The surface this antibody Fv covers is a β-strand, its neighbouring loops and one face of a helix on a bacterial YbaB/EbfC family DNA-binding protein. Every structure and every change in binding described here is a computational prediction, untested by experiment.

Target: MFDKLKKLKQLKQIRDSVGGEKVEVLDQGVKVIINGQMQIQEIKLNSELSTEDQERILKDLINRAMSQIQMKIASKVSGMTGFGM

Starting design: VH: QVQLQESGPGLVKPSETLSLTCTVSGGSIKYQYWNWIRQPPGKGLEWIGYVYNSDNTNYNPSLKSRVSVSVDTSKNQFSLNLGSVTAADTAVYYCARAWKIIIWSDDSYSSLTAAYWGQGTLVTVSS VL: QSALTQPASVSGSPGQSITISCTGTSSDVGRYGLVSWYQQHPGKAPKLMIYDVSNRPSGVSNRFSGSKSGNTASLTISGLQAEDEADYYCSSHASKDSEVFGGGTKLTVL

The predicted pose of the binder on its target:
Amino acid sequence: MFDKLKKLKQLKQIRDSVGGEKVEVLDQGVKVIINGQMQIQEIKLNSELSTEDQERILKDLINRAMSQIQMKIASKVSGMTGFGM
Amino acid sequence: QVQLQESGPGLVKPSETLSLTCTVSGGSIKYQYWNWIRQPPGKGLEWIGYVYNSDNTNYNPSLKSRVSVSVDTSKNQFSLNLGSVTAADTAVYYCARAWKIIIWSDDSYSSLTAAYWGQGTLVTVSS
Amino acid sequence: QSALTQPASVSGSPGQSITISCTGTSSDVGRYGLVSWYQQHPGKAPKLMIYDVSNRPSGVSNRFSGSKSGNTASLTISGLQAEDEADYYCSSHASKDSEVFGGGTKLTVL
């Protein structure tokens, strides 16, 4: 009973904590923000760029932000669970 | 391809202001992190500062009291002014375009990556 | 002080692998974790080889790889070639609003 309740509280704390983590990447006026729950919170485009340039830049920014937020989450989860990462 | 070229006087007298310009070609100067980095002869690299969108500046704390970086969008140029120079300011000066990433957490931080560099220009401070 | 410590020199023979270290503190490399590596041949501008610890820009050989453990980032060059002889610099976030370079490492290919 007590061990399950402690683990549930610990999991809730992890979820709340990773939801507060964000990565912001910016290039040529194009911006992407992704949070620790892997949700894109913001995309900003630059209308001075061609559609093709915006698509290319946006793809690169999303991939970079996903990689970095995953690394940040993995480090945080490992430190909180005690079961190794 | 974006190209960067430094220009300015190669010799500056002590106590005067070192002024350099970086001309950007093959791309727009808007919405980029424009940096100055220097290297004394035979020594390592030192970040001086950047400007983003003409009004967002950030400088190396050791130089902050003497340095400013500005943008002239009509000429597609950005510039370095370093005041009150001494022989210690003798260096090759590079302009560079950088990428920026920001991590938002309890202790937010950012990082710059200088992806494109000019060829560099030597500035000697001598009487 | 937010100085990054690199060995002054390293050497290796053609075909070997070598590693160059970049040691910071728990308040920079160990905390923020974003390290870049630059190669500089004599008389030339630096060239970006690695960013975000382990990412290679387009056009950089897969012989170059980056990693980080604790307060130390590492650049590994496999299959060492004569053209790899150069100075190598790491960089990292030094404080909220500043960047710092390591002192540089001269790589000699014997």
């Amino acid at each position: 009973m007590f061990d399950k309740l402690k683990k549930l509280k610990q999991l809730k704390q992890i979820r709340d904590s990773v939801g507060g983590e964000k990565v912001e990447v910016l290039d040529q006026g194009v911006k992407v923000i992704i949070n620790g729950q892997m949700q894109i919170q913001e995309i900003k485009l630059n209308s001075e760029l061609s559609t093709e340039d915006q698509e290319r830049i946006l793809k690169d920014l999303i991939n970079r932000a996903m990689s970095q937020i995953q690394m940040k989450i993995a480090s945080k989860v490992s430190g909180m669970t005690g079961f190794g990462m | 391809q974006v190209q960067l070229q430094e220009s300015g006087p190669g010799l500056v007298k002590p106590s005067e202001t070192l002024s350099l310009t970086c001309t950007v070609s093959g791309g727009s100067i808007k919405y980029q992190y424009w940096n100055w980095i220097r290297q004394p002869p035979g020594k390592g690299l030192e970040w001086i500062g950047y400007v983003y969108n003409s009004d967002n500046t950030n400088y190396n704390p050791s130089l902050k009291s003497r340095v400013s970086v500005s943008v002239d969008t009509s000429k597609n140029q950005f510039s370095l002014n370093l005041g009150s120079v001494t022989a210690a300011d003798t260096a090759v000066y590079y302009c560079a375009r950088a990428w920026k990433i920001i991590i938002w957490s309890d202790d937010s931080y950012s990082s710059l990556t200088a992806a494109y560099w000019g060829q560099g220009t030597l500035v000697t401070v001598s009487s | 002080q937010s100085a990054l410590t690199q060995p002054a020199s390293v050497s290796g023979s053609p075909g070997q692998s070598i590693t160059i270290s970049c040691t910071g503190t728990s308040s920079d490399v160990g905390r923020y974790g974003l390290v870049s590596w630059y190669q500089q041949h004599p008389g030339k501008a630096p060239k970006l080889m690695i960013y975000d610890v382990s990412n290679r820009p387009s056009g950089v050989s897969n012989r170059f790889s980056g990693s980080k453990s604790g307060n130390t980032a590492s650049l590994t060059i496999s299959g060492l070639q004569a053209e790899d002889e150069a100075d190598y610099y790491c960089s990292s976030h030094a404080s909220k609003d500043s960047e710092v370079f390591g002192g540089g490492t001269k790589l000699t290919v014997l």

Binder residues carry H: for the heavy chain or L: for the light chain, and residues without a prefix belong to the target. Numbering is sequential along each chain. Each trial makes one substitution in the working design, the best so far, and is compared with it.

Q: Summarise the binding consequence of changing H:Trp104 to Tyr.

A: Predicted binding is essentially unaltered, so Trp stays. Either residue at this CDR-H3 position pairs its backbone with Lys22, lies against that residue and hydrogen-bonds to Glu24. Tyr adds packing against Glu24, with no clear benefit here.

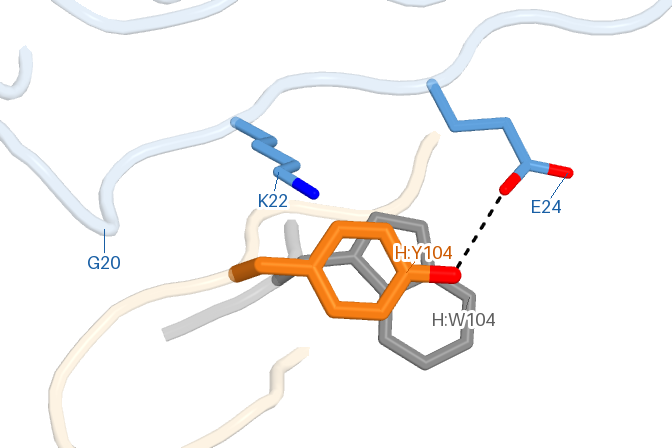
H:Trp104 to Tyr, with the old side chain gray, the new one orange, and target Gly20, Lys22 and Glu24 blue. These views use one predicted model apiece and draw its polar contacts as dashes; some don't hold up in repeat predictions, and the text doesn't count them.

Q: Will H:Ile103 to Met let the binder engage the target more strongly?

A: No, about as strongly in the model, and Ile stays. Both hydrophobic side chains reach from CDR-H3 to Val23 and Lys72, suggesting some tolerance of shape.

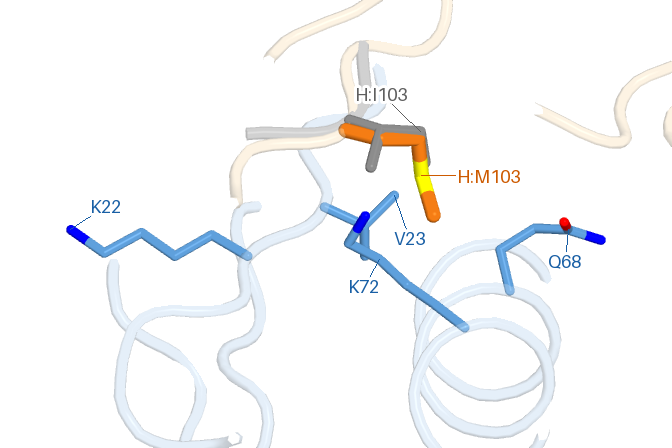
H:Ile103 to Met, near Val23 and Lys72.

Q: Does the H:Gln32 to Asp variant bind less well than the working design?

A: No, it is predicted to bind better, and Asp is carried forward. This CDR-H1 residue still rests against Gln28 and now hydrogen-bonds to its backbone. The shorter polar side chain may fit well enough to offset the nearby negative charge of Asp27.

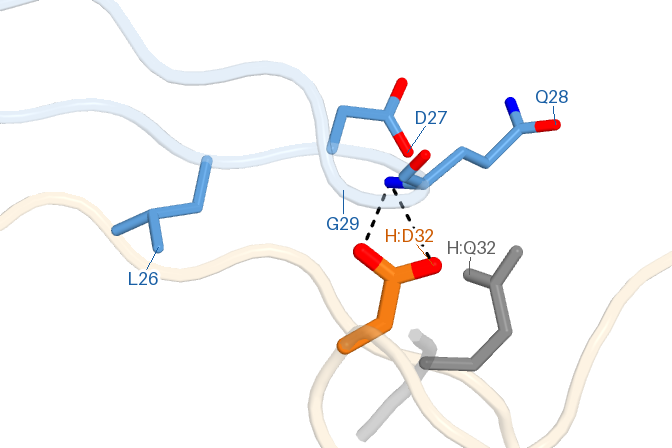
H:Gln32 to Asp, beside Asp27 and Gln28.

Q: What does H:Asp32 to Leu do to binding?

A: It greatly reduces predicted binding, so Asp stays. No reliable bound arrangement emerges, leaving the new contacts unknown. Leucine's bulkier, nonpolar side chain plausibly suits the polar surroundings of Gln28 poorly.

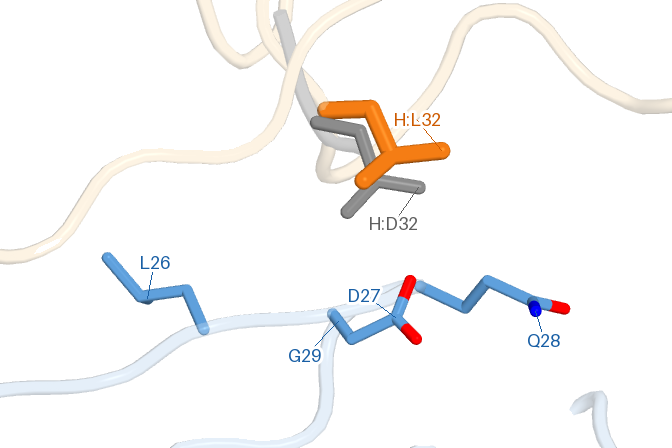
H:Asp32 to Leu, with Asp27, Gln28 and Gly29.

Q: Will H:Asp32 to Asn give a stronger hold on the target?

A: No, the computed hold is about the same, and Asp remains. Asn keeps the Gln28 contacts and replaces the like-charge pairing with a hydrogen bond to Asp27. However, H:Arg97 loses its salt bridge to Asp27, so the effects may cancel.

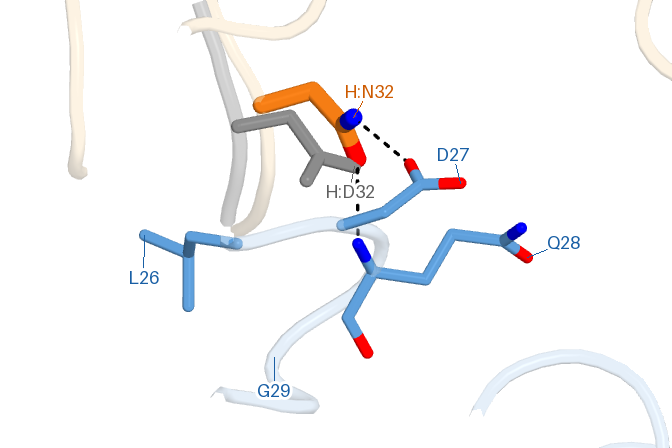
H:Asp32 to Asn, beside Asp27 and Gln28.

Q: Does the H:Ile101 to Trp variant bind less well?

A: Yes, far less well by prediction, and Ile is retained. Ile sits in CDR-H3 against Val25 on the strand and Arg64 and Gln68 on the helix. The Trp variant cannot be placed with confidence; its large ring may not fit between them.

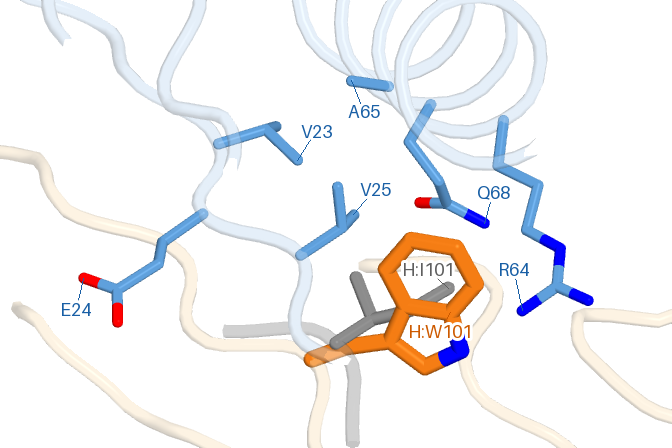
H:Ile101 to Trp, among Val25, Arg64 and Gln68.

Q: Summarise the effect of L:Tyr51 to Arg on binding.

A: Predicted binding is reduced, so Tyr stays. This framework residue lies against Arg64. Arg keeps that contact but brings two positive charges together, which probably costs it. The hydrogen bond from H:Trp104 to Glu24 also disappears.

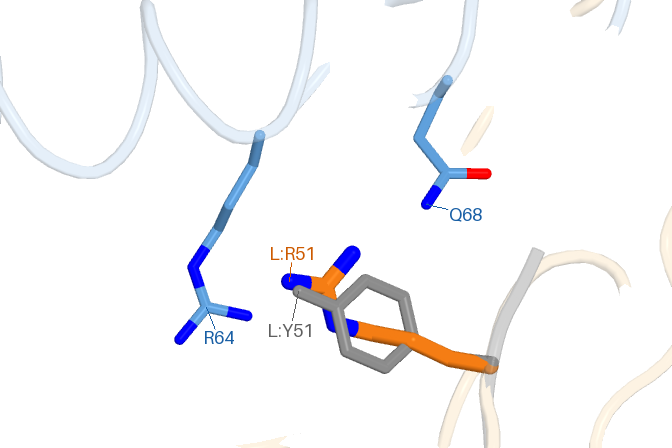
L:Tyr51 to Arg near Arg64 and Gln68, with the old binder laid onto the new pose.

Q: Will H:Ser105 to Asn let the binder engage more strongly?

A: No, less strongly in the model, and Ser is kept. Ser, in CDR-H3, only grazes Glu21 and Lys72. Asn packs against Glu21 and hydrogen-bonds to it, and L:Tyr32 gains contact with Lys72, but H:Ile103 leaves Val23. That lost hydrophobic contact may outweigh the gains.

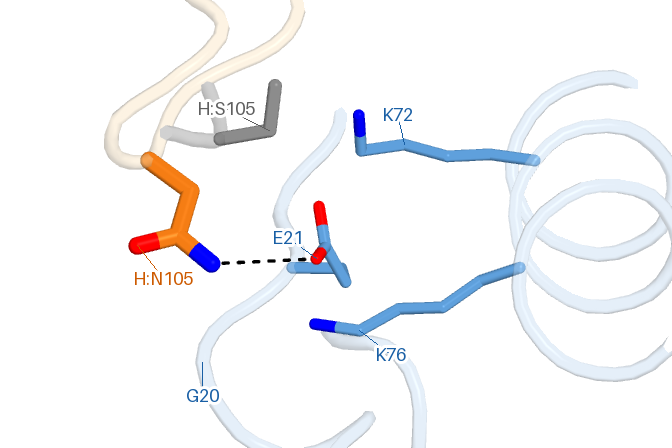
H:Ser105 to Asn, near Glu21 and Lys72.

Q: Does H:Trp104 to Ile weaken binding relative to the working design?

A: Yes, weaker binding is expected, and Trp stays. The Lys22 contacts survive, but the Ile side chain cannot hydrogen-bond to Glu24, and H:Ile103 loses contact with Lys72. Since Tyr is tolerated, this position seems to prefer an aromatic hydrogen-bond donor.

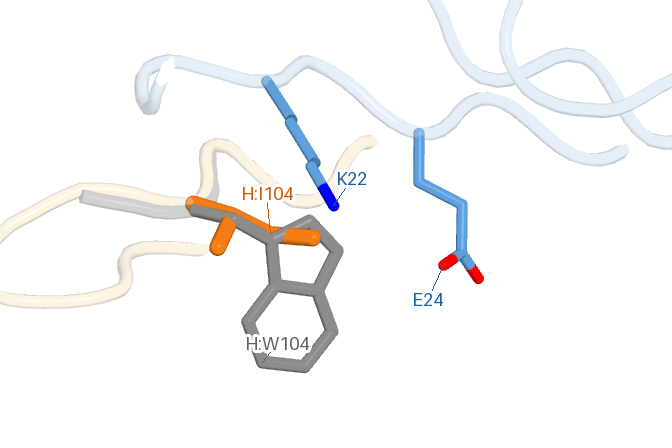
H:Trp104 to Ile, beside Lys22 and Glu24.

Q: What is the binding consequence of H:Ile101 to Glu?

A: Predicted binding falls sharply, so Ile remains. The model finds no dependable pose from which to read contacts. Although Arg64 offers a possible charge partner, burying a carboxylate beside Val25 probably costs too much.

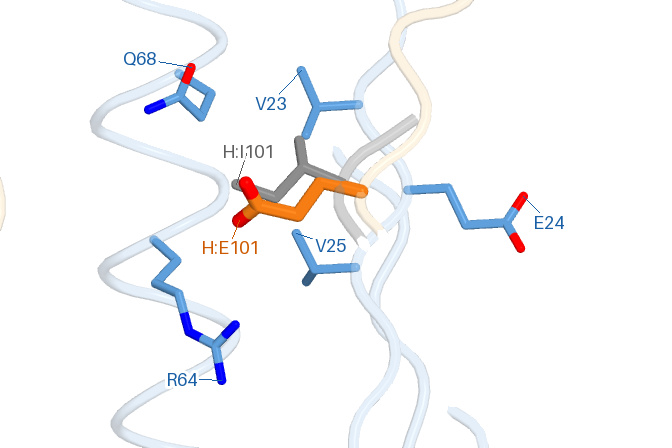
H:Ile101 to Glu, among Val23, Val25, Arg64 and Gln68.

Q: Will L:Gly33 to Asn strengthen engagement with the target?

A: Yes, predicted binding is far stronger, and Asn joins the working design. Gly, in CDR-L1, has no lasting target contact, whereas Asn lies against Met71 and makes a backbone hydrogen bond to Gln68. This hold on the helix probably helps.

Other contacts shift too. H:Lys100 gains packing with Leu26, H:Ser105 with Glu21 and L:Asp52 with Arg64, while H:Tyr52 leaves Leu26 and H:Ile103 leaves Lys72.

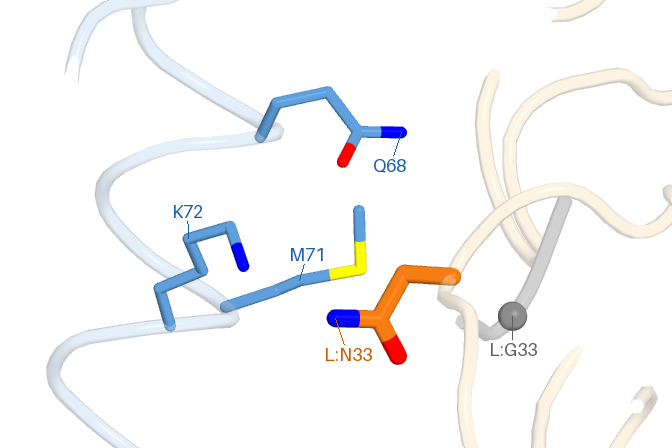
L:Gly33 to Asn, near Gln68, Met71 and Lys72.

Q: Does the H:Tyr109 to Trp variant bind less well?

A: Yes, far less well in the model, so Tyr stays. Tyr only brushes Lys72 and Trp makes no steady contact, which hardly explains so large a drop. H:Lys100 loses Leu26 and H:Ile103 loses Val23, suggesting that the larger ring disturbs the shape of CDR-H3.

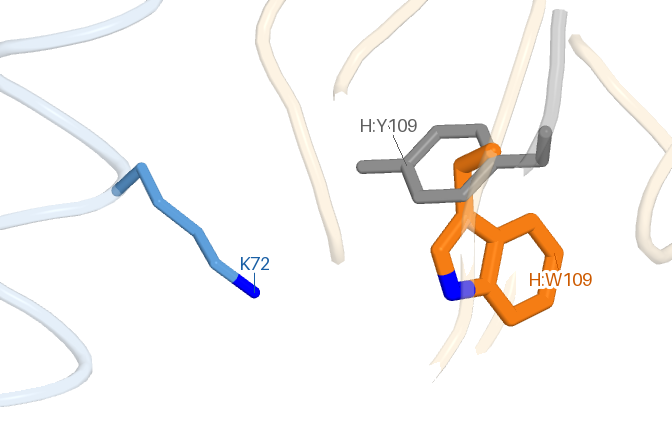
H:Tyr109 to Trp, near Lys72.

Q: Summarise the effect of H:Trp104 to Tyr in the present working design.

A: Predicted binding is enhanced, and Tyr is carried forward. It again preserves the Lys22 contacts and the Glu24 hydrogen bond while adding packing against Glu24. The design now contains H:Asp32 and L:Asn33, but the contacts do not explain why a previously neutral substitution helps in this setting.

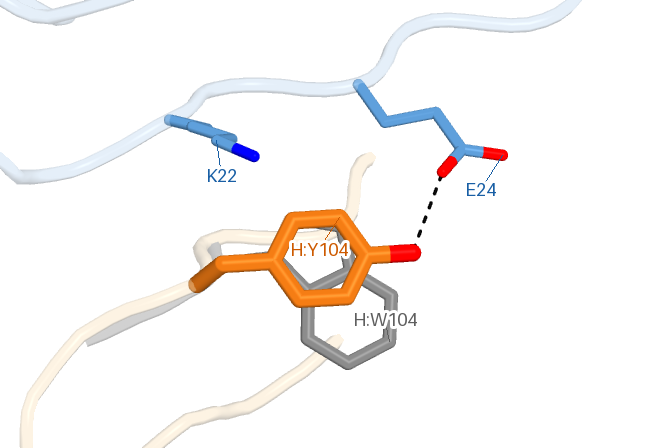
H:Trp104 to Tyr, beside Lys22 and Glu24.

Q: Will H:Asn56 to Ser make the binder hold more strongly?

A: No, it is expected to hold about as strongly, and Asn stays. Neither residue at this CDR-H2 position keeps contact with the target.

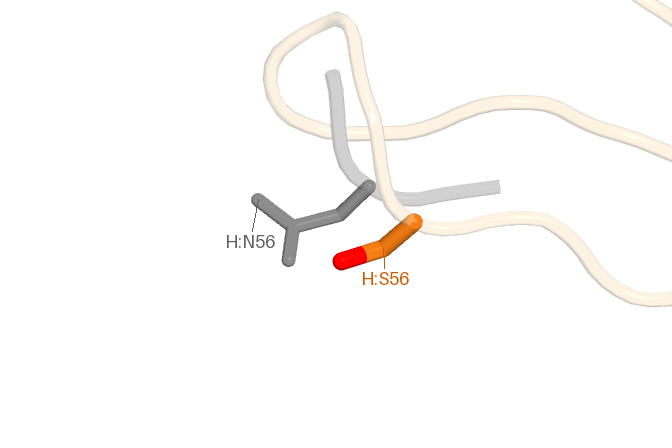
H:Asn56 to Ser, with no target residue close enough to draw.

Q: Does L:Leu34 to Gly leave the design binding less well?

A: Yes, predicted binding is much weaker, so Leu is retained. Leu, in CDR-L1, only skims Arg64 and Gln68, and Gly has no persistent contact. H:Trp99 gains contact with Arg64 while H:Lys100 loses Leu26. Leu may support the neighbouring loops in a way that flexible Gly cannot.

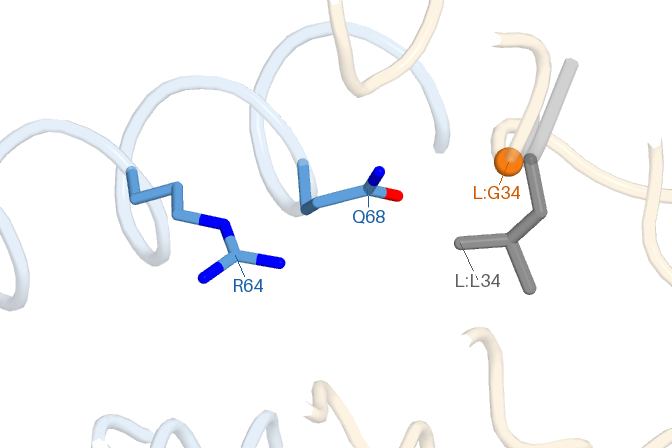
L:Leu34 to Gly, near Arg64 and Gln68.

Q: What does H:Ile101 to Trp do to binding with L:Asn33 and H:Tyr104 in place?

A: Computed binding is again greatly reduced, and Ile stays. Trp keeps isoleucine's contacts with Val23, Val25, Arg64 and Gln68 and adds Glu24 and Ala65. H:Tyr33 and H:Tyr52 also reach Leu26, and H:Trp99 reaches Arg64.

However, H:Tyr31 loses its packing with Gln28, H:Lys100 with Leu26 and H:Ser105 with Glu21. The bulky ring appears to force a poorer overall fit despite touching more residues.

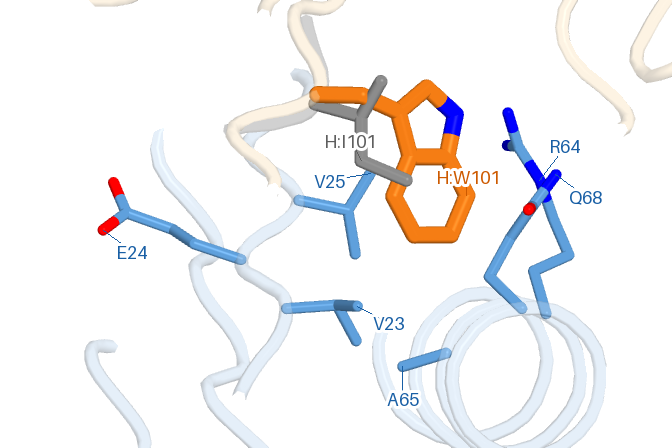
H:Ile101 to Trp, among Val23, Val25, Arg64, Ala65 and Gln68.

Q: Will L:Ala94 to Asp let the binder engage more strongly?

A: No, about as strongly by prediction, and Ala remains. This CDR-L3 position has no stable target contact before or after, so the new charge finds no partner there.

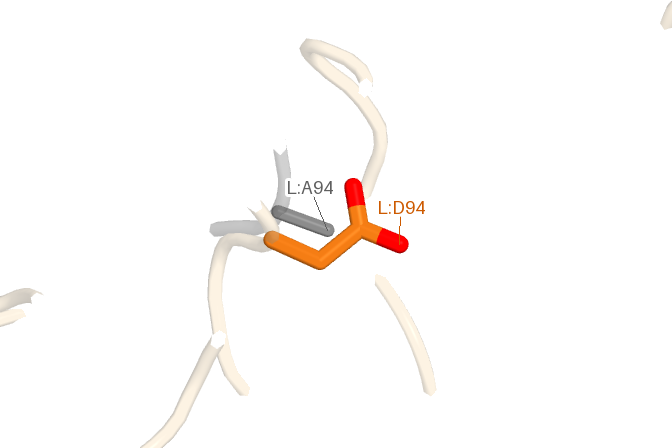
L:Ala94 to Asp, with no target residue near enough to show.

Q: Does the H:Asp32 to Ser variant bind less well than the working design?

A: No, it is predicted to bind about as well, and Asp stays. Ser loses the hydrogen bond to Gln28 and scarcely reaches it, but removes the like charge beside Asp27. H:Tyr31 gains backbone-to-backbone hydrogen bonds with Gln28 and Gly29, which may compensate.

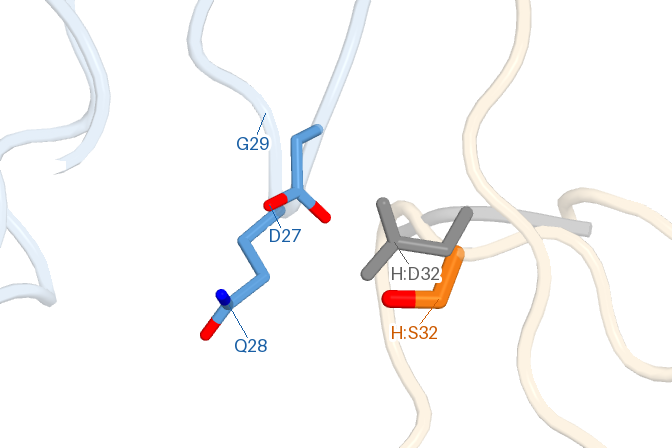
H:Asp32 to Ser, beside Asp27, Gln28 and Gly29.

The best design overall combines H:Gln32 to Asp, L:Gly33 to Asn and H:Trp104 to Tyr. It is predicted to bind far better than the starting design, and its interface is modelled with confidence.

Final design: VH: QVQLQESGPGLVKPSETLSLTCTVSGGSIKYDYWNWIRQPPGKGLEWIGYVYNSDNTNYNPSLKSRVSVSVDTSKNQFSLNLGSVTAADTAVYYCARAWKIIIYSDDSYSSLTAAYWGQGTLVTVSS VL: QSALTQPASVSGSPGQSITISCTGTSSDVGRYNLVSWYQQHPGKAPKLMIYDVSNRPSGVSNRFSGSKSGNTASLTISGLQAEDEADYYCSSHASKDSEVFGGGTKLTVL

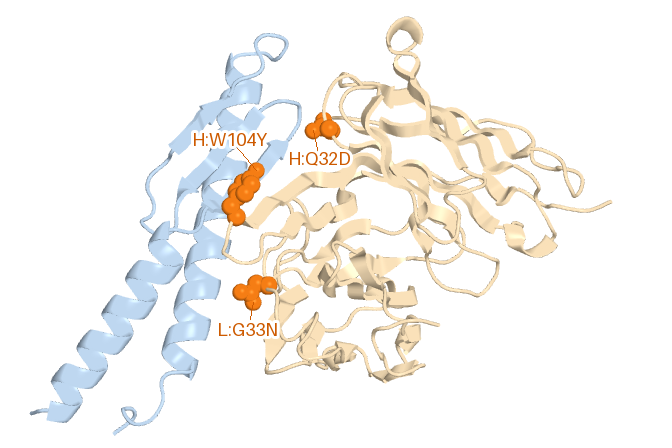
The final complex, with the target pale blue, the binder pale orange and the side chains that differ from the start as orange spheres.

The predictions favor a binder whose CDR-H3 runs along the target's strand, pairing the backbones of H:Lys100, H:Ile102 and H:Tyr104 with Leu26, Glu24 and Lys22. They favor a modestly sized hydrophobic residue, Ile, at H:101, accept Ile or Met at H:103, and prefer an aromatic hydrogen-bond donor at H:104, with Tyr best in the final setting.

Beside Gln28, they favor a small polar residue at H:32, where Asp, Asn and Ser perform similarly. On the helix, L:Asn33 engages Gln68 and Met71, while L:Tyr51 and L:Asp52 meet Arg64. The modelled salt bridges from H:Lys30 to Glu48, H:Arg97 to Asp27 and L:Asp52 to Arg64 suggest keeping those charges, although no trial substitutes them.

The predictions disfavor extra bulk or a negative charge at H:101, Leu at H:32, Ile at H:104, Asn at H:105 and a positive charge at L:51. They also favor preserving H:Tyr109 and L:Leu34, which seem to matter far more than their faint target contacts suggest.